Reshaping an antibody against ribonuclease Z

The target is ribonuclease Z from Oscillospiraceae, possibly a single domain of it: MNLIVVLDDRNGMLFNHRRQSRDRVLTDRILEISGGKLTVDSYTAELFDKTSADLQICANPLLTAKQGDWCFLETLSPAPVVQKIEKLVVYRWNRIYPSDLKFDLDLSVMKQISTTDFAGFSHEKITEEVYLP

The starting binder is an antibody Fv, with a heavy and a light chain: VH: QVQLVQSGAEVKKPGSSVKVSCKASGYTISDKLLHWVRQAPGQGLEWIGWIFSKYGATEYNEKFKGKATITADESTNTAYMELSSLRSEDTAVYYCAREDSPRPLYYWGQGTLVTVSS VL: DIQMTQSPSTLSASVGDRVTITCRSSQSLLFLDGNNFLEWYQQKPGKAPKLLIYKASTLQSGVPARFSGSGSGTEFTLTISSLQPDDFATYYCFQSLDEPLTFGQGTKVEVK

Computed backbone of the complex, before any changes:
């Protein structure tokens, strides 16, 4: 699977069952890179207009996503399925938020193949980083 | 015993600004999310935003971006909310409220009435 | 944004009545851990809101047992089993699942 996550500066993903932030420029970018096809849980599905995205909505996207699928993950640690990752796309808020769920993969053992900064709608700078195992 | 004590009522003219304070006791203000909520006279409650000063983090309801600015002073254990370019529809009681996970908006200040009139 | 709709807007009742207030959300408030992030607040004139119920059905410590919350997903209910004089107030539902955090418009419970 191709995995998408959004992290704060301390690799935080979630706080008090809520996403740390949201940005419609980022959600549009996620649809662009995934070709409009995403495997997501029901919480994450609410970020997208179902008329503009082909969503596979499931309880655990990490278990449901197949080879070549794009998975956008906000609510779970991907560590149990690290061997399934074909491509990892990390978006960075360039902020520190409160967090009670951390992204726990060691990026130093992955090959970073690109980094791109862009302006969000409500964020001055969002960074896209692409990794291969 | 957590307490949130807010500054007194304010009467302001349109176009001016106001800064409401929320002094915390019984905890360190940087350790918890602190929210601001408003209530126009005879109306319901609206969430404005929060600050988590430990991380320098704020989030705002889009409706109040550009209107409200939330800050904190850790040396005085006090949070602030500033309202700019005041209009009559900004007349409301403004509350600070602290999150106490898993309970959102658990400890409340007594409220601050801001009246905007010509 | 998650819209919260309460009914009724105003409710006239007598001491001893069973009171039921409903709250509907535009999106499911059921999180993946099985919790519904829906709260109920009580507010009296000139006072800050007071938490009654969190996670849809968990009674806050010190709140009388005549208060209960039920429901899941998009439909929730606050029940007062036998209304007491202290219960004449305005009640708000509130969702704490996603930002912006949003309140229902309120339900005023007043003496008949």
């Amino acid at each position: 699977m191709n995995l998408i996550v959004v992290l704060d500066d301390r690799n935080g993903m979630l706080f008090n069952h809520r996403r740390q932030s949201r940005d419609r420029v980022l959600t549009d970018r996620i649809l662009e890179i995934s070709g409009g096809k995403l495997t997501v849980d029901s919480y994450t599905a609410e970020l997208f207009d179902k008329t503009s995205a082909d969503l596979q909505i499931c309880a655990n996207p990490l278990l449901t996503a197949k080879q070549g699928d794009w998975c956008f993950l906000e609510t779970l640690s991907p560590a149990p399925v690290v061997q399934k990752i074909e491509k990892l796309v990390v978006y960075r808020w360039n902020r520190i938020y409160p967090s009670d769920l951390k992204f726990d993969l060691d990026l130093s053992v992955m090959k970073q193949i690109s980094t791109t900064d862009f302006a969000g709608f409500s964020h001055e700078k969002i960074t896209e980083e692409v990794y291969l195992p | 015993q957590v307490q949130l004590v807010q500054s007194g009522a304010e009467v302001k003219k349109p176009g001016s600004s106001v800064k409401v304070s929320c002094k915390a006791s019984g905890y360190t203000i940087s350790d918890k999310l602190l929210h601001w909520v408003r209530q126009a006279p005879g109306q319901g409650l609206e969430w404005i935003g929060w600050i988590f000063s430990k991380y320098g983090a704020t989030e705002y309801n889009e409706k109040f971006k550009g209107k409200a600015t939330i800050t904190a002073d850790e040396s005085t254990n006090t949070a602030y909310m500033e309202l700019s370019s005041l209009r009559s529809e900004d007349t409301a009681v403004y509350y600070c409220a602290r999150e106490d996970s898993p309970r959102p908006l658990y400890y409340w200040g007594q409220g601050t009435l801001v009246t905007v009139s010509s | 944004d998650i819209q919260m709709t309460q009914s009724p807007s105003t409710l006239s009742a007598s001491v001893g009545d069973r009171v039921t207030i409903t709250c509907r959300s535009s999106q499911s408030l059921l999180f993946l851990d099985g919790n519904n992030f829906l709260e109920w607040y009580q507010q009296k004139p000139g006072k800050a809101p007071k938490l009654l119920i969190y996670k849809a059905s968990t009674l806050q410590s010190g709140v009388p047992a005549r208060f209960s919350g039920s429901g899941s997903g998009t439909e929730f209910t606050l029940t007062i089993s036998s209304l007491q004089p202290d219960d004449f107030a305005t009640y708000y539902c509130f969702q704490s699942l996603d930002e912006p955090l949003t309140f229902g418009q309120g339900t005023k419970v007043e003496v008949k």

The site includes an arginine-rich target loop from F15 to R22, a helix carrying Y43 and E46, and a loop presenting I96, Y97 and P98. Residues are numbered sequentially along each chain, and the antibody's are always marked heavy-chain or light-chain. All structures here are computed, and the effect of each replacement is inferred from those predictions, not measured. Each round alters the working design, the best so far.

We begin with light-chain L32Y/S96K. The leucine rests against target T75, and the serine's backbone hydrogen-bonds to target H17 and R18. Is there any predicted binding benefit? None, the pair is a large liability, and the complex has no reliable modelled pose. Lysine may be repelled by R18, or tyrosine may be too bulky.

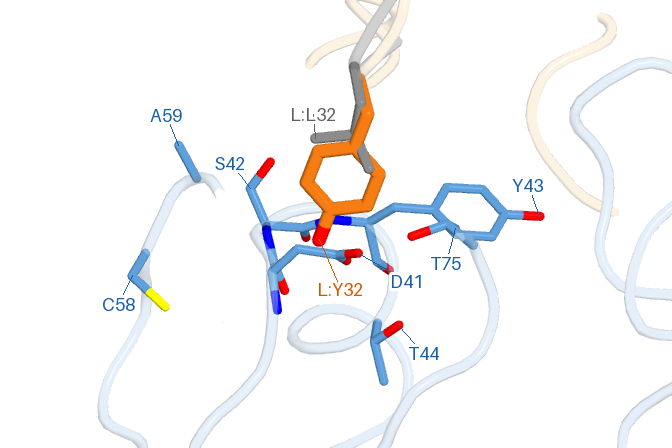
Light-chain L32Y, laid onto the earlier pose near target D41, Y43 and T75, with the old side chain gray, the new one orange and the target blue. Dashes in these pictures mark polar contacts in a single prediction; the text counts only contacts that most of the models share.

Next comes heavy-chain Y55L with light-chain F37L. The tyrosine lies against target R10, I96, Y97 and P98, and the phenylalanine against H17. Is this variant predicted to bind more strongly? No, it appears to bind far more weakly, with no dependable placement. Leucine keeps the greasiness but loses the flat ring, which probably matters at one or both positions.

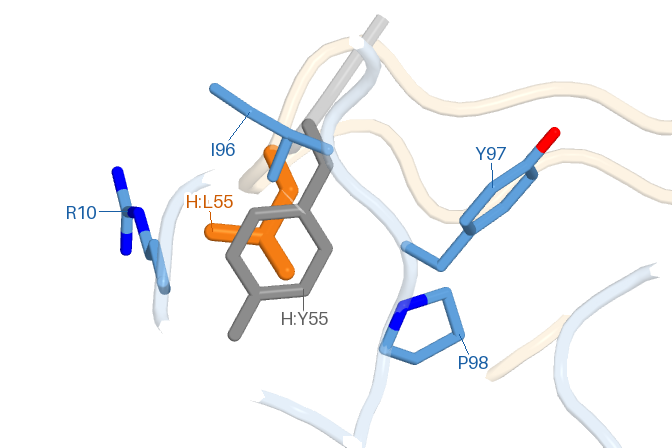
Heavy-chain Y55L beside target R10, I96, Y97 and P98.

Heavy-chain L33 touches target F15, and light-chain F37 touches H17. Could you tell me whether heavy-chain L33Y with light-chain F37N improves affinity? No, predicted affinity drops steeply, and the pose becomes uncertain. Tyrosine may crowd F15, or the small, polar asparagine may leave H17 uncovered.

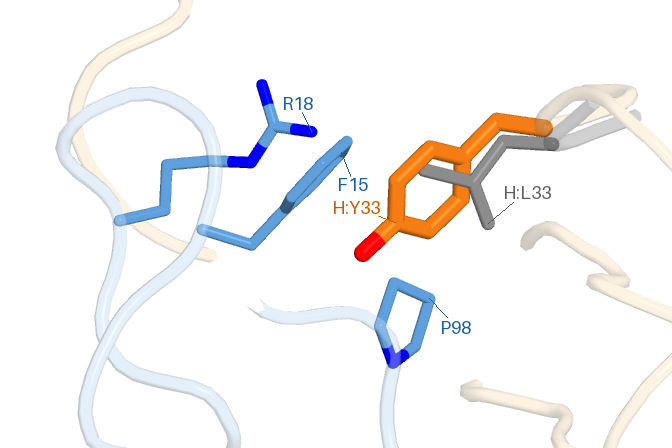
Heavy-chain L33Y with target F15, R18 and P98.

Light-chain F37Y/S96D changes the ring against target H17 and the serine whose backbone holds H17 and R18. True or false: this strengthens binding? True, predicted binding improves, and both replacements enter the working design. Tyrosine still covers H17, while aspartate keeps the backbone bonds and adds a salt bridge to R18. Nearby, light-chain L97 gains a backbone hydrogen bond to target Y43 as light-chain D98 lets go of it. Charge pairing is a plausible reason, consistent with the earlier lysine result, though tyrosine may contribute.

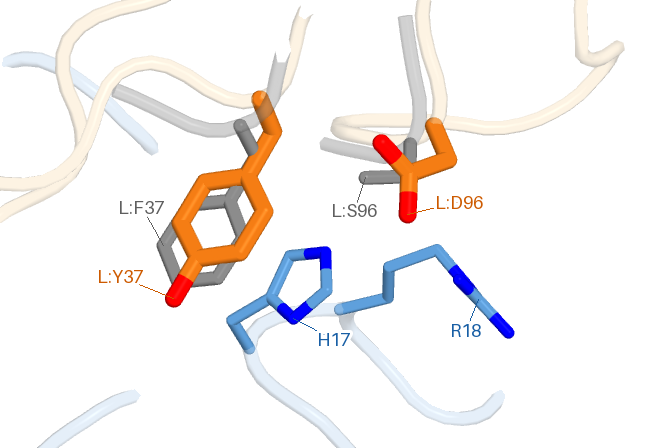
Light-chain S96D and F37Y with target H17 and R18.

Light-chain E99 hydrogen-bonds to target R22 through its backbone. Does light-chain E99Q bring any benefit? Yes, a predicted benefit, so it is carried forward. Glutamine keeps the backbone bond, and across the interface heavy-chain Y55 settles against target Y97. This single replacement earns the credit, but the contacts do not clearly explain it. Even beside an arginine-rich loop, an acid with no salt bridge can be dispensable.

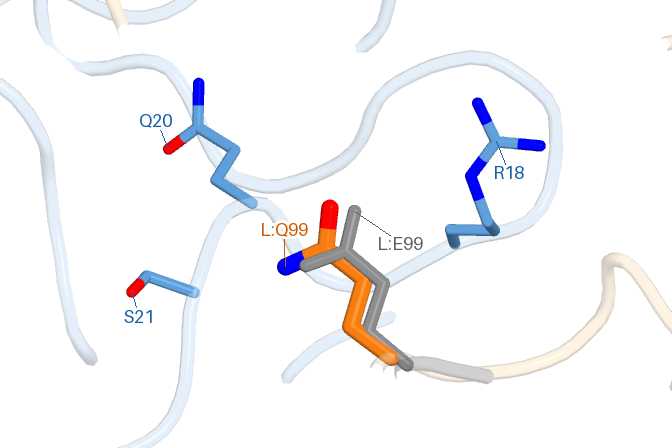
Light-chain E99Q near target R18, Q20 and S21.

Now take heavy-chain F52G with light-chain F31L. The first ring sits on target P98, and the second touches H17, Y43 and T75. Is stronger binding expected? No, predicted binding is much weaker, and no convincing pose emerges. Glycine removes a side chain and loosens the backbone, while leucine may not span the three neighbors. Either could be responsible.

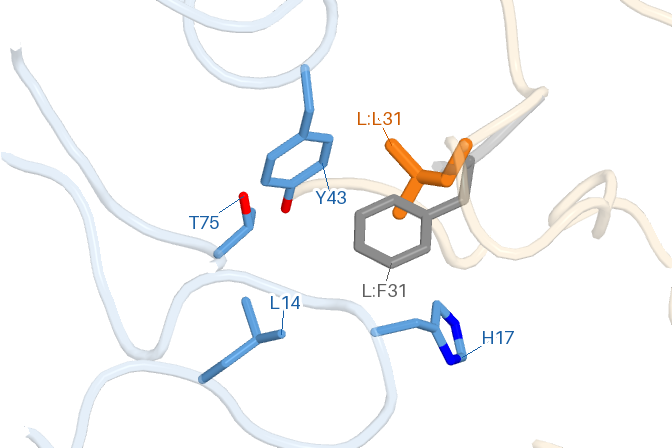
Light-chain F31L, laid onto the earlier pose among target L14, H17, Y43 and T75.

Heavy-chain E59 hydrogen-bonds to target S21 and Y97 and, in the working design, forms a salt bridge with R95. Light-chain L32 touches target D41 and T75. Would you say heavy-chain E59L with light-chain L32Y improves affinity? No, modelled affinity falls sharply. The new leucine only grazes target Q20, the tyrosine keeps T75 but not D41, and heavy-chain Y55 loses target R10. Stripping out the glutamate's polar bonds is a likely cost, though the tyrosine may share the blame.

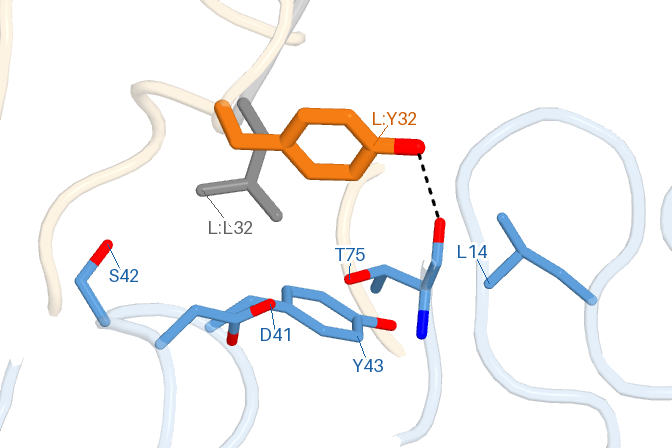
Light-chain L32Y with target L14, D41, S42, Y43 and T75.

In light-chain S28L/L32I, the serine has no lasting target contact, and the leucine meets target D41 and T75. True or false: binding strengthens? False, predicted binding is essentially unchanged, and the working design stays. Light-chain L28 still makes no consistent contact. Isoleucine keeps both neighbors and adds target L76, while heavy-chain E62 loses target F121. An aliphatic side chain of the same size seems tolerated here.

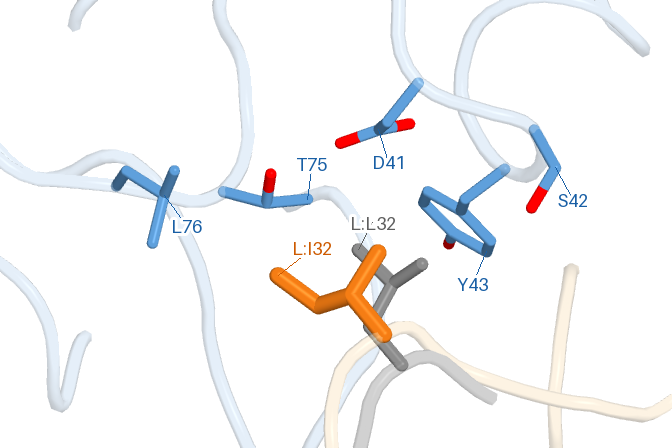
Light-chain L32I with target D41, S42, Y43, T75 and L76.

Heavy-chain E99 hydrogen-bonds to target N16 and pairs with R18, which light-chain L101 only brushes. Is anything gained from heavy-chain E99L with light-chain L101N? Nothing, this is a severe predicted liability, leaving no trustworthy pose. Leucine can make neither of the glutamate's bonds, which is the likelier cause, although the asparagine is not tested alone.

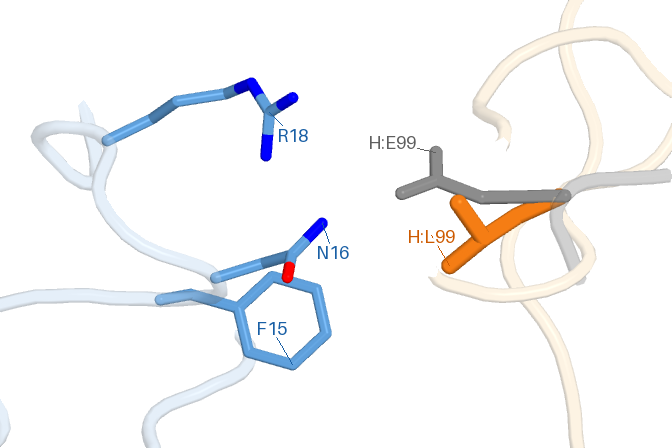
Heavy-chain E99L beside target F15, N16 and R18.

Consider light-chain F31S/L97N. The phenylalanine touches target H17, Y43 and T75, and the leucine lies against Y43 while hydrogen-bonding to it through the backbone. Is the variant predicted to bind more tightly? No, it appears to bind far more weakly. Serine scarcely reaches H17, asparagine keeps only the backbone bond, and heavy-chain Y55 slips off target R10. Both replacements uncover Y43, which probably explains much of the loss.

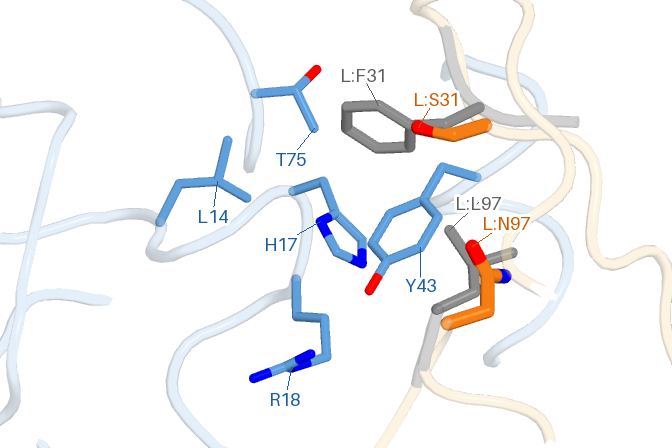
Light-chain L97N and F31S with target L14, H17, R18, Y43 and T75.

Heavy-chain I29 has no regular contact with the target, while light-chain L97 holds target Y43. Can you tell whether heavy-chain I29F with light-chain L97H improves affinity? Yes, predicted affinity improves, and both join the working design. Histidine keeps the packing and backbone bond at Y43 and adds a hydrogen bond to target E46, although light-chain D96 loses its backbone bond to R18. A ring that both packs and bonds plausibly suits this helix. The phenylalanine stays out of the interface, but an indirect contribution remains possible.

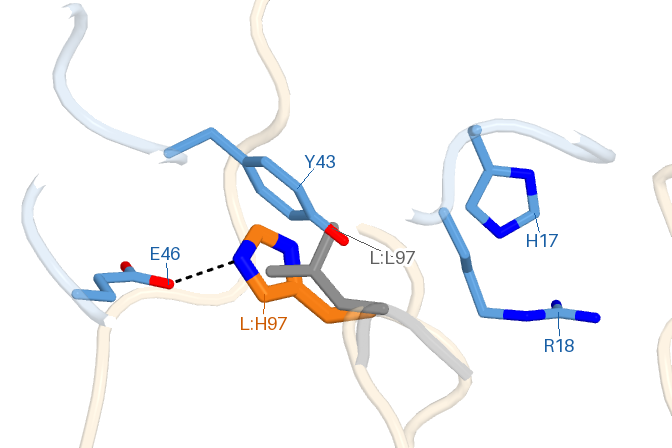
Light-chain L97H with target H17, R18, Y43 and E46.

Heavy-chain F52Y/T58N alters the ring on target P98 and a threonine that just skims Y97. True or false: binding gets stronger? False, predicted binding weakens, and the pair is dropped. Both new residues keep those contacts, but heavy-chain Y55 loses target Y97, and heavy-chain K65 loses a hydrogen bond to the backbone of target S122. A small shift in the loop may be responsible, though the local contacts do not show why.

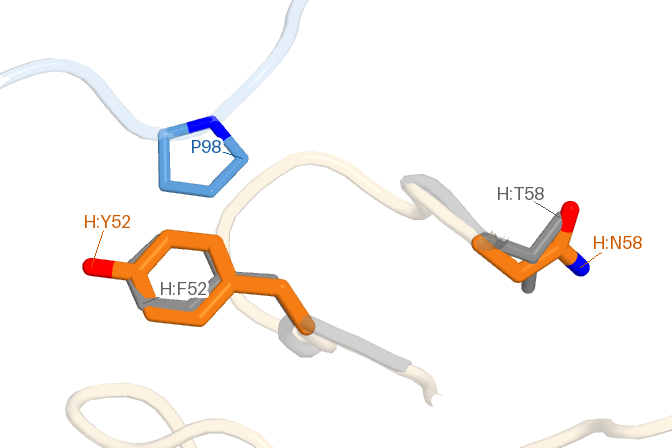
Heavy-chain F52Y and T58N with target P98.

Light-chain L32 now touches target D41, Y43 and T75, and light-chain L101 lightly meets R18. Any benefit from light-chain L32Y/L101I? None, it is a major predicted liability. Tyrosine hydrogen-bonds to the backbone of T75 but gives up D41 and Y43, and isoleucine makes no lasting contact. Heavy-chain E59, E62 and K65 also lose interactions. All three pairs containing light-chain L32Y fare badly, suggesting that its bulk displaces the antibody, though it never appears alone.

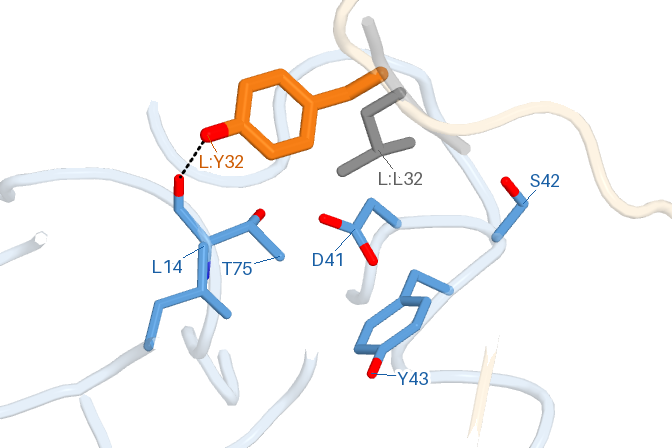
Light-chain L32Y among target L14, D41, S42, Y43 and T75.

Heavy-chain Y55H/E99D changes the tyrosine spanning target R10, I96, Y97 and P98 and the glutamate holding N16 and R18. Is this variant predicted to bind more strongly? No, it appears to bind much more weakly. Histidine retains only I96, and aspartate hardly reaches N16 or R18. Both are shorter than the residues they replace, so reach probably matters as well as chemistry.

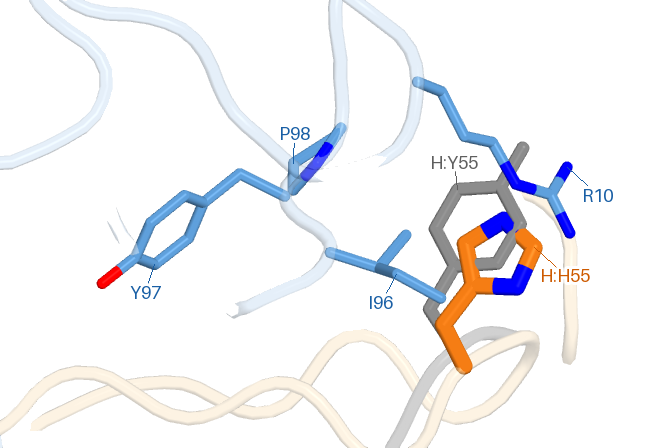
Heavy-chain Y55H beside target R10, I96, Y97 and P98.

The best design overall carries heavy-chain I29F and light-chain F37Y/S96D/L97H/E99Q. It is predicted to bind far better than the start, with a confidently modelled interface: VH: QVQLVQSGAEVKKPGSSVKVSCKASGYTFSDKLLHWVRQAPGQGLEWIGWIFSKYGATEYNEKFKGKATITADESTNTAYMELSSLRSEDTAVYYCAREDSPRPLYYWGQGTLVTVSS VL: DIQMTQSPSTLSASVGDRVTITCRSSQSLLFLDGNNYLEWYQQKPGKAPKLLIYKASTLQSGVPARFSGSGSGTEFTLTISSLQPDDFATYYCFQDHDQPLTFGQGTKVEVK

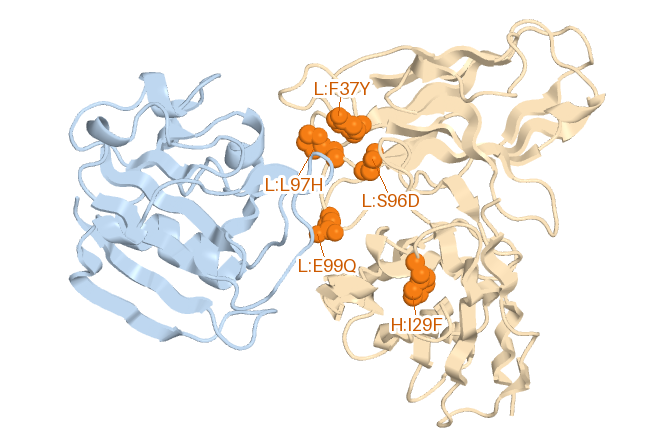
The final complex, with the target pale blue, the binder pale orange and the side chains that differ from the start as orange spheres.

What does this target want? Most replacements come in pairs, so individual preferences are inferences. Along the target's basic loop, the predictions favor acids that reach a partner: heavy-chain E99 for N16 and R18, light-chain D96 for R18, light-chain D98 for R19 and R22, and heavy-chain E59 for S21 and nearby Y97. At light-chain 99, which bonds through its backbone, they favor neutral glutamine.

They also favor rings: light-chain F31 and Y37 around target H17, light-chain H97 against Y43 and E46, and heavy-chain W50, F52 and Y55 over P98 and its neighbors. Leucine suits heavy-chain 33 beside target F15, and leucine or isoleucine suits light-chain 32 beside T75. The predictions argue against tyrosine at those two positions, a positive charge facing R18, shrinking the contact rings, and shortening the heavy chain's bonding glutamates or making them greasy.